A tryptophan, with a phenylalanine beside it, sits in a loop of the glycine cleavage system H protein from Crossiella. That loop and the nearby strands and helix form the target site for a nanobody. Every structure and binding outcome here is a computational prediction, and none comes from an assay.

Target: MFVDFQTLRFTRDHTWVRHRGDTLRVGLTDVLTRGLTDLVEVGLPPLGGDVHLLAPCGFLATRTWFGDLFAPMSGLVVERNERLFDDPGLIVRDPYDTGWLFEIRTTGDPLLDTLDGADYLELVSQVP

Starting nanobody: QGQLVESGGGLVQPGGSLRLSCADAGDDFSSYPYAWYRQAPGKERELVARISAGGYTSYADFVKGRFTISRDNAKSTLYLQMNSLKPEDTAMYYCARGGGGYILQPLAYWGQGTRVTVSA

The two are predicted to dock like this:
Amino acid sequence: MFVDFQTLRFTRDHTWVRHRGDTLRVGLTDVLTRGLTDLVEVGLPPLGGDVHLLAPCGFLATRTWFGDLFAPMSGLVVERNERLFDDPGLIVRDPYDTGWLFEIRTTGDPLLDTLDGADYLELVSQVP
Amino acid sequence: QGQLVESGGGLVQPGGSLRLSCADAGDDFSSYPYAWYRQAPGKERELVARISAGGYTSYADFVKGRFTISRDNAKSTLYLQMNSLKPEDTAMYYCARGGGGYILQPLAYWGQGTRVTVSA
């Protein structure tokens, strides 16, 4: 799938953010998800709860690995992708569309702490 | 990886309780996720419970509310409270530390395990 990175914002934790009216939809980039080949569970922040910029807000689990999910910005969780509770593999198979995680309504400037597509592509092109 | 030390295992009758502890002598306990796994003889190691750095928890289906994972960041110690124990819970129990920073990091290391035996 070809993704138009010019319409997305990104974080160093490999999340993407897309405007959807007065809310922001959050997902994981394929840079991250290609390493999650046996993803078995995802924990999402609760509806109506607060998330905080770059703080843990959930988890991702494979058969052999377990780690935190980080919020790309502060805000109120207004929607969650409930398909992920029965099919977490959507995150890996279709990270930019049906594999979205949750939507937030922010109280601040959503672009302040994010990268545009060009800066994100530069970030991920660096040799580790 | 000798930074995780489990304790609290033992022999217990069905219906009994045990509290397992896992001390992490390594650095910066509060920044890492942790999990408990178990392995019965002849079986593959299986997840029991996990807890993120942010305190989110999840449990295997077989736990059915009987076990509780928790962490004490001040003591750098992970716990598993095991209630209503069944013979099927007999296994070596291991704690494991996940990777920090990047969520793609594999489990960093395991403890040596503590044995739990549940027999009539």

Numbering runs sequentially along each chain, not by an antibody scheme. Each round makes swaps in the template, the best nanobody so far.

Problem: In the binder's CDR2 loop, Tyr56 lies against target Cys57 and Gly58 and hydrogen-bonds to the Cys57 backbone. What does Y56H do?

Solution: Predicted affinity holds about level, and the template stays. His56 finds no steady contact, the pose shifts, and binder Ser52 loses its hydrogen bond to target Asp68. New packing elsewhere, including binder Tyr37 against target Phe66, may compensate.

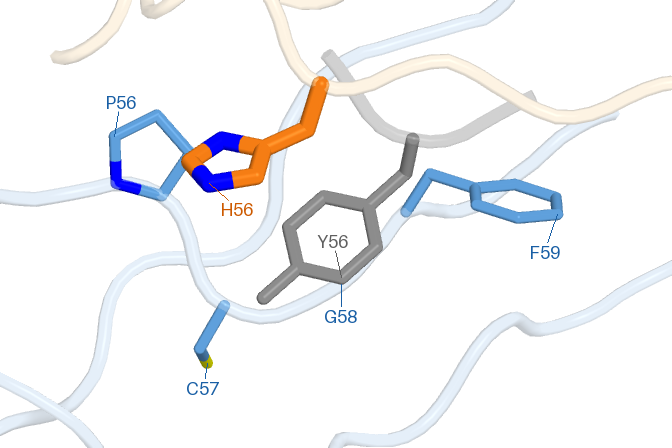
Y56H near target Cys57 and Gly58, with the old side chain gray, the new one orange and target residues blue. Dashes in these pictures mark polar contacts in a single prediction; some don't hold up in repeat predictions, and the text doesn't count them.

Problem: What if Y56L replaces that same ring over target Cys57 and Gly58 with an aliphatic side chain?

Solution: The design ranks about the same and is set aside. Leu56 still touches target Gly58, though the bond to Cys57 goes. A new backbone hydrogen bond between binder Gly99 and target Phe66 may offset this, so tyrosine seems dispensable here.

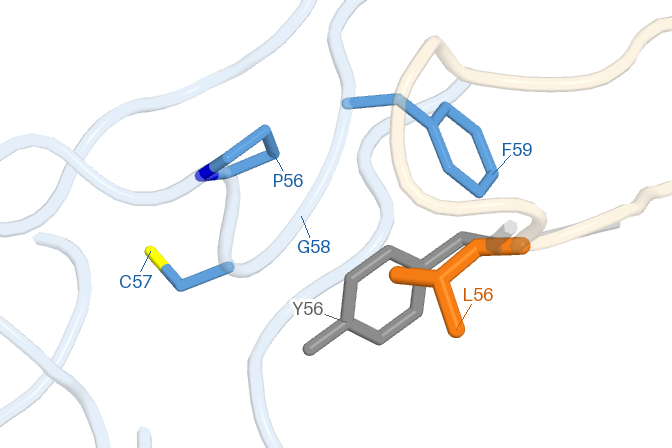
Y56L beside target Pro56, Cys57, Gly58 and Phe59.

Problem: CDR2's Gly54 grazes target Pro56 and Asp68. CDR3's Ile103 nestles among target Leu32, Leu60, Trp65, Asp68 and Phe70, its backbone hydrogen-bonded to Trp65. How do G54Y and I103L fare together?

Solution: Predicted affinity falls, and neither swap is kept. No reliable pose emerges, so contacts cannot say which is responsible.

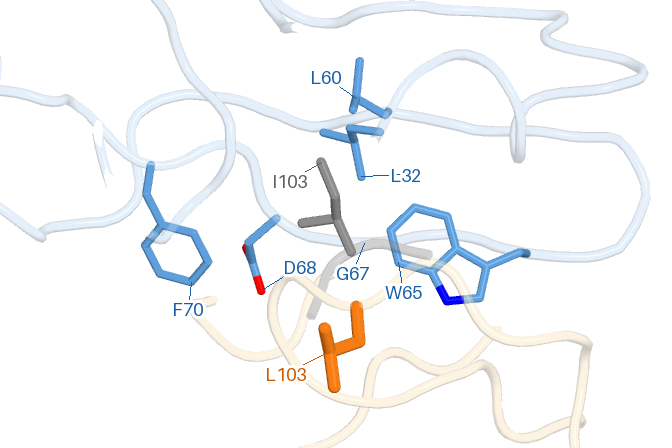
I103L among target Leu32, Leu60, Trp65 and Phe70.

Problem: What does I103L do alone in that largely hydrophobic patch around target Trp65?

Solution: The ranking hardly moves, leaving the template unchanged. Leu103 only brushes target Trp65, so isoleucine's packing appears unnecessary. This suggests that the previous loss comes from G54Y, alone or in combination.

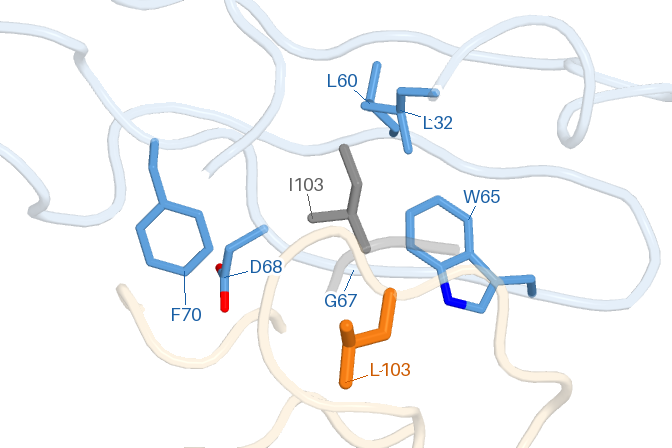
I103L with target Leu32, Trp65, Asp68 and Phe70.

Problem: CDR1's Asp28 has no lasting target contact, while CDR3's Leu107 rests on target Thr64. What follows from D28I with L107F?

Solution: Predicted affinity rises, and both swaps enter the template. Ile28 makes no steady contact either, but Phe107 meets target Trp65 and Phe66. CDR2 gains hydrogen bonds to target Asp68 and the Gly58 backbone, while binder Gln105 loses its bond to Trp65. Aromatic packing is a plausible cause, although neither swap is tested alone.

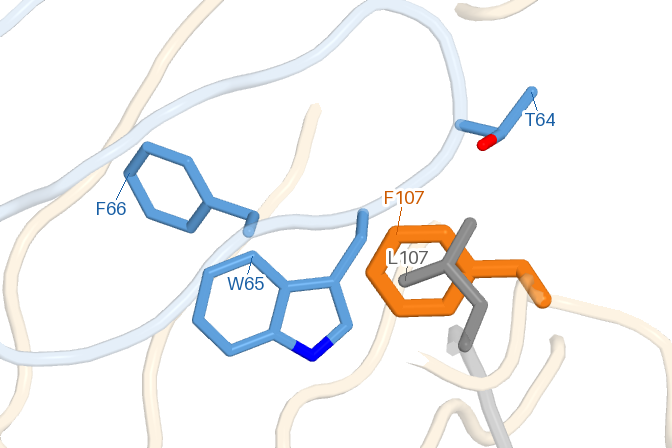
L107F beside target Thr64, Trp65 and Phe66.

Problem: In CDR3, Gly101 skims target Trp65 and Tyr102 leans on target Asp13. What happens with G101P and Y102F?

Solution: The pair ranks worse and is dropped. Pro101 has no stable contact, Phe102 touches target Asp13 and Phe70, and CDR2 loses packing on target Phe66 and Gly67. Proline may constrain the loop, or the tyrosine hydroxyl may matter.

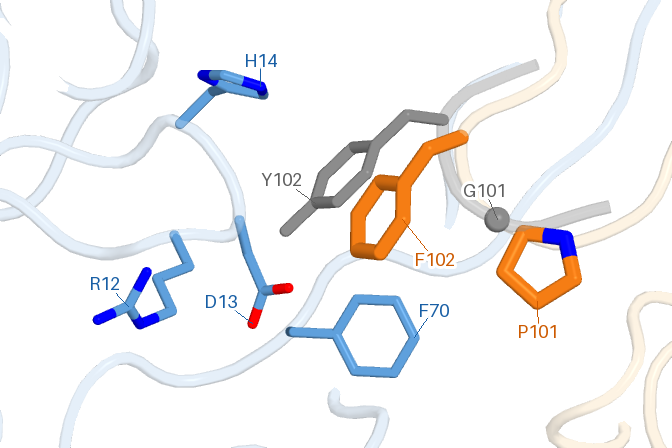
Y102F and G101P near target Asp13, His14 and Phe70.

Problem: CDR2's Ser58 now sits against target Phe66. How does adding a negative charge through S58D affect the design?

Solution: It brings a predicted gain and joins the template. Asp58 keeps the contact with target Phe66 but lies near target Glu41, where like charges should repel. These contacts do not explain the improvement.

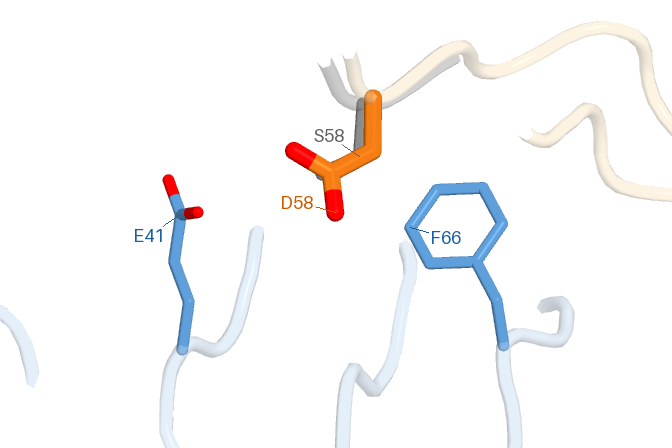
S58D with target Glu41 and Phe66.

Problem: Binder Asp58 touches target Phe66 near Glu41. CDR3's Leu104 lies against target Trp65 and the helical residues Leu32, Gly35 and Leu36. What comes of D58E with L104H?

Solution: Predicted affinity falls sharply, so the template stands. There is no dependable pose to inspect. Polar histidine may suit the hydrophobic patch poorly, or the longer glutamate may carry its charge nearer target Glu41.

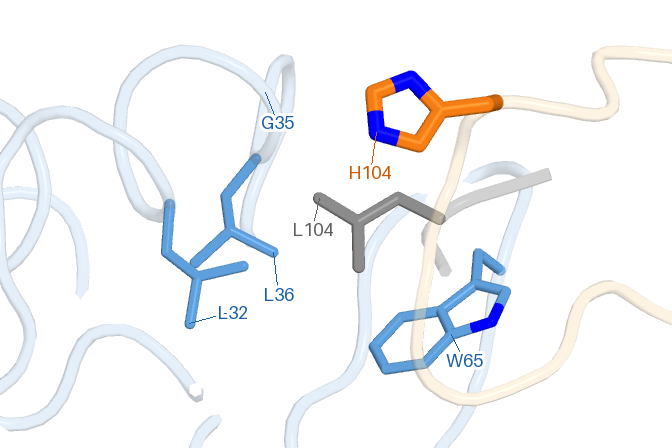
L104H laid onto the earlier design's pose, with target Leu32, Gly35, Leu36 and Trp65.

Problem: CDR2's Ala53 hydrogen-bonds to target Asp68 through its backbone. What is the effect of A53N?

Solution: The design ranks far worse and is discarded. Asn53 hydrogen-bonds to target Asp68, but the backbone bond is gone. Perhaps the larger, polar side chain fits poorly or is costly to strip of water.

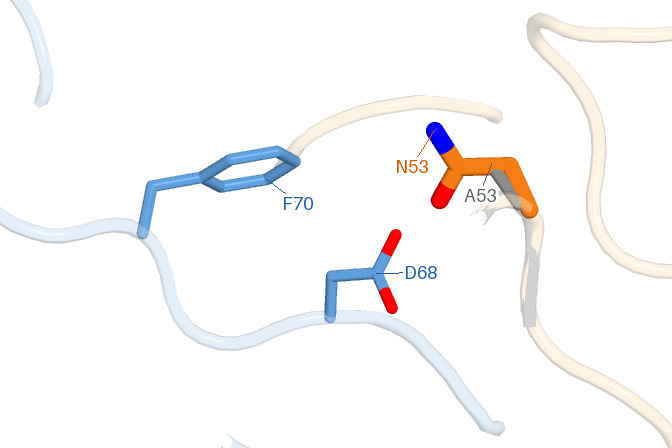
A53N beside target Asp68 and Phe70.

Problem: In the current template, CDR3's Tyr102 contacts target Asp13, Leu32, Leu69 and Phe70 and hydrogen-bonds to the Phe70 backbone. How does Y102V compare?

Solution: A predicted loss leaves tyrosine in place. Val102 reaches only target Asp13 and His14. It is probably too short for the hydrophobic patch, and its side chain cannot hydrogen-bond.

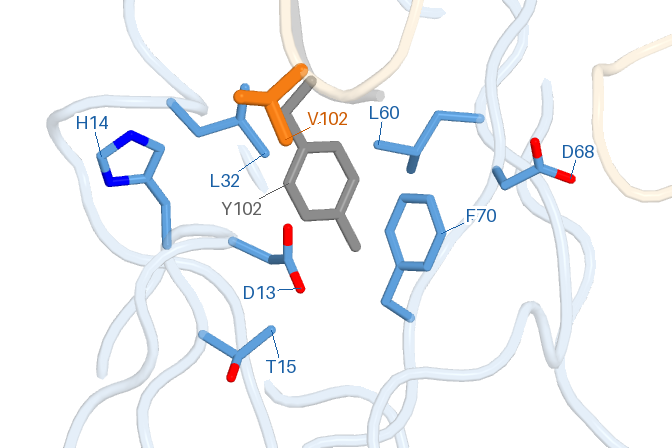
Y102V with target Asp13, His14, Leu32 and Phe70.

Problem: In CDR2, Arg50 lies along target Phe66 and hydrogen-bonds to the backbone of target Thr62 and Trp65, while binder Thr57 just reaches Phe66. What do R50D and T57S do?

Solution: They bring a large predicted loss and are not kept. The pose is uncertain. Short, acidic aspartate cannot donate hydrogen bonds as arginine does, a likely cause, though T57S may contribute.

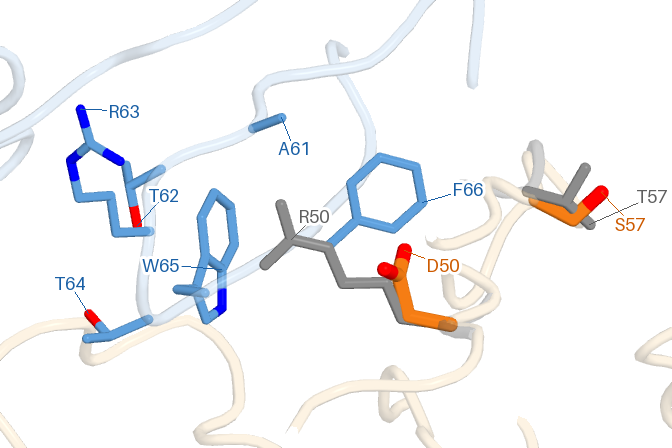
R50D and T57S laid onto the earlier design's pose, near target Thr62, Trp65 and Phe66.

Problem: Binder Asp58 adjoins target Phe66, and binder Leu104 covers the target's helical patch and Trp65. What if both become aromatic through D58W and L104Y?

Solution: The variant ranks far below the template and is left behind. No trustworthy pose results. Either ring could crowd the interface, but their effects cannot be separated.

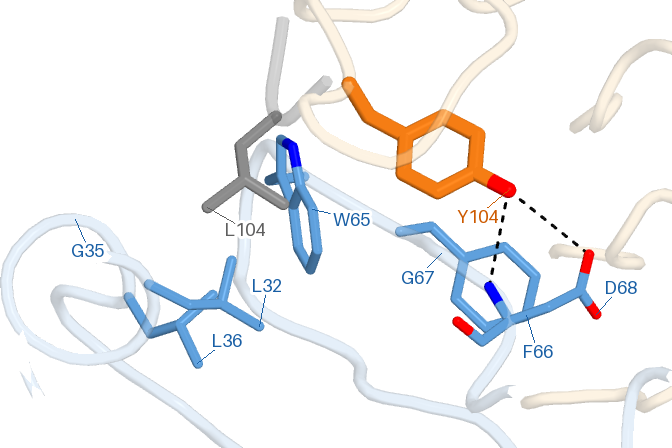
L104Y among target Leu32, Gly35, Leu36 and Trp65.

Problem: CDR2's Ile51 makes only glancing contact with target Phe66, where binder Asp58 also rests. How does I51W fare with D58W?

Solution: Predicted affinity falls steeply, and the template is retained. Again the pose is unresolved. D58W is common to this round and the previous one, which casts suspicion on it, but Trp51 could also disturb the nanobody's own packing.

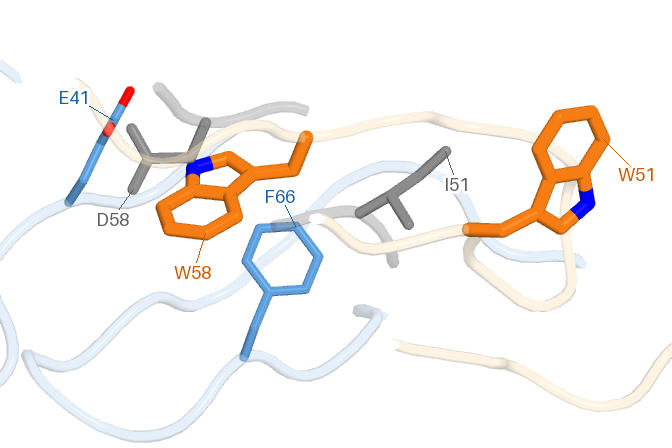
D58W and I51W with target Glu41 and Phe66.

Problem: CDR1's Pro33 lightly touches target Trp65 and Phe66. What does the longer side chain of P33M change?

Solution: The predicted loss is large, so proline stays. Met33 packs against both target rings, but binder Phe107 loses them, and binder Gly99 loses its backbone bond to Trp65. Methionine seems to compete with CDR3 for the same surface.

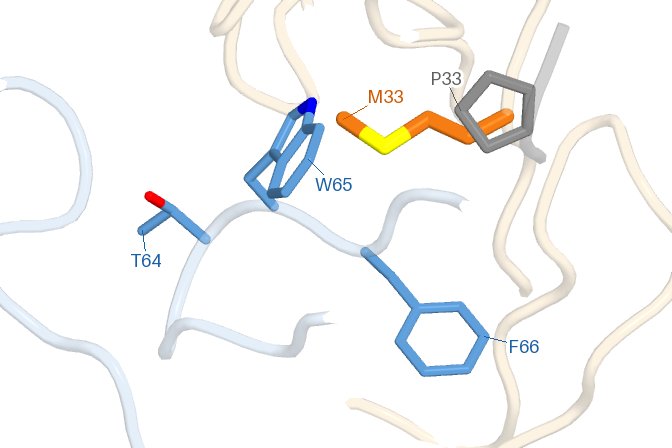
P33M near target Thr64, Trp65 and Phe66.

Problem: CDR3's Phe107 contacts target Thr64, Trp65 and Phe66 and shares a backbone hydrogen bond with Thr64. What happens when F107L restores the original leucine?

Solution: It ranks far worse, and phenylalanine remains. Leu107 holds no steady target contact. This lone swap supports the inference that the ring matters, probably by packing against the target's aromatic pair.

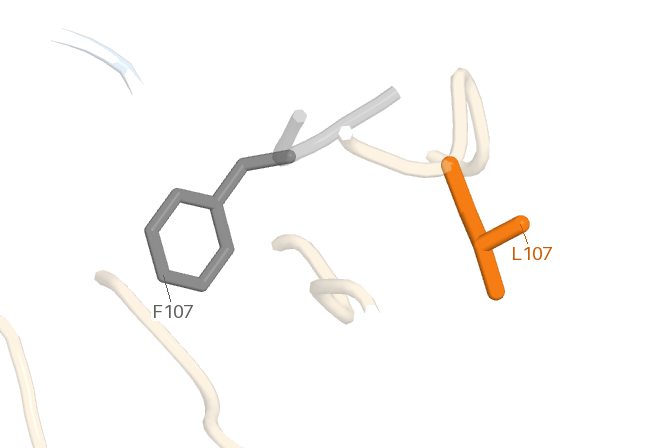
F107L with the old binder laid onto the new pose and no target residue close enough to draw.

The best design carries D28I, S58D and L107F. It ranks far better than the start, and its interface is predicted with moderate confidence.

Final nanobody: QGQLVESGGGLVQPGGSLRLSCADAGDIFSSYPYAWYRQAPGKERELVARISAGGYTDYADFVKGRFTISRDNAKSTLYLQMNSLKPEDTAMYYCARGGGGYILQPFAYWGQGTRVTVSA

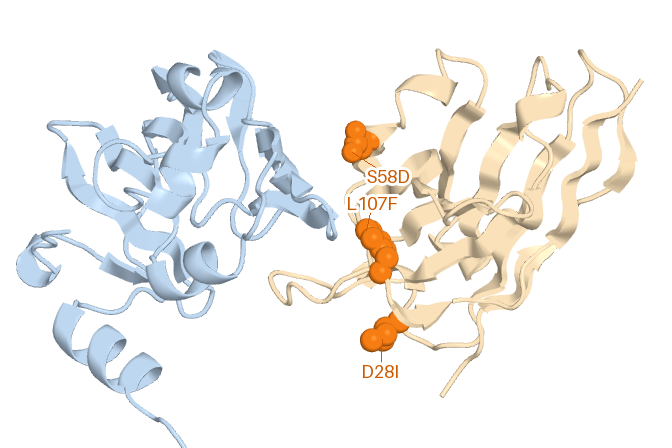
The final complex, with the target pale blue, the binder pale orange and side chains that differ from the start as orange spheres.

The predictions favor a binder that surrounds target Trp65 and Phe66 and hydrogen-bonds to the nearby backbone. In CDR3, they favor an aromatic ring at 107 and a tyrosine at 102 that reaches target Phe70. In CDR2, they favor small Ala53, whose backbone meets target Asp68, and aspartate over serine at 58, for reasons that remain unclear. Paired swaps suggest, less firmly, keeping binder Arg50 for its hydrogen bonds, Gly54 for its small size and Leu104 for the hydrophobic helical patch.

Binder positions 56 and 103 tolerate the single swaps tried in the starting design. The predictions disfavor methionine at binder position 33, which appears to displace CDR3, and the combinations that put bulky rings at 51, 54, 58 or 104.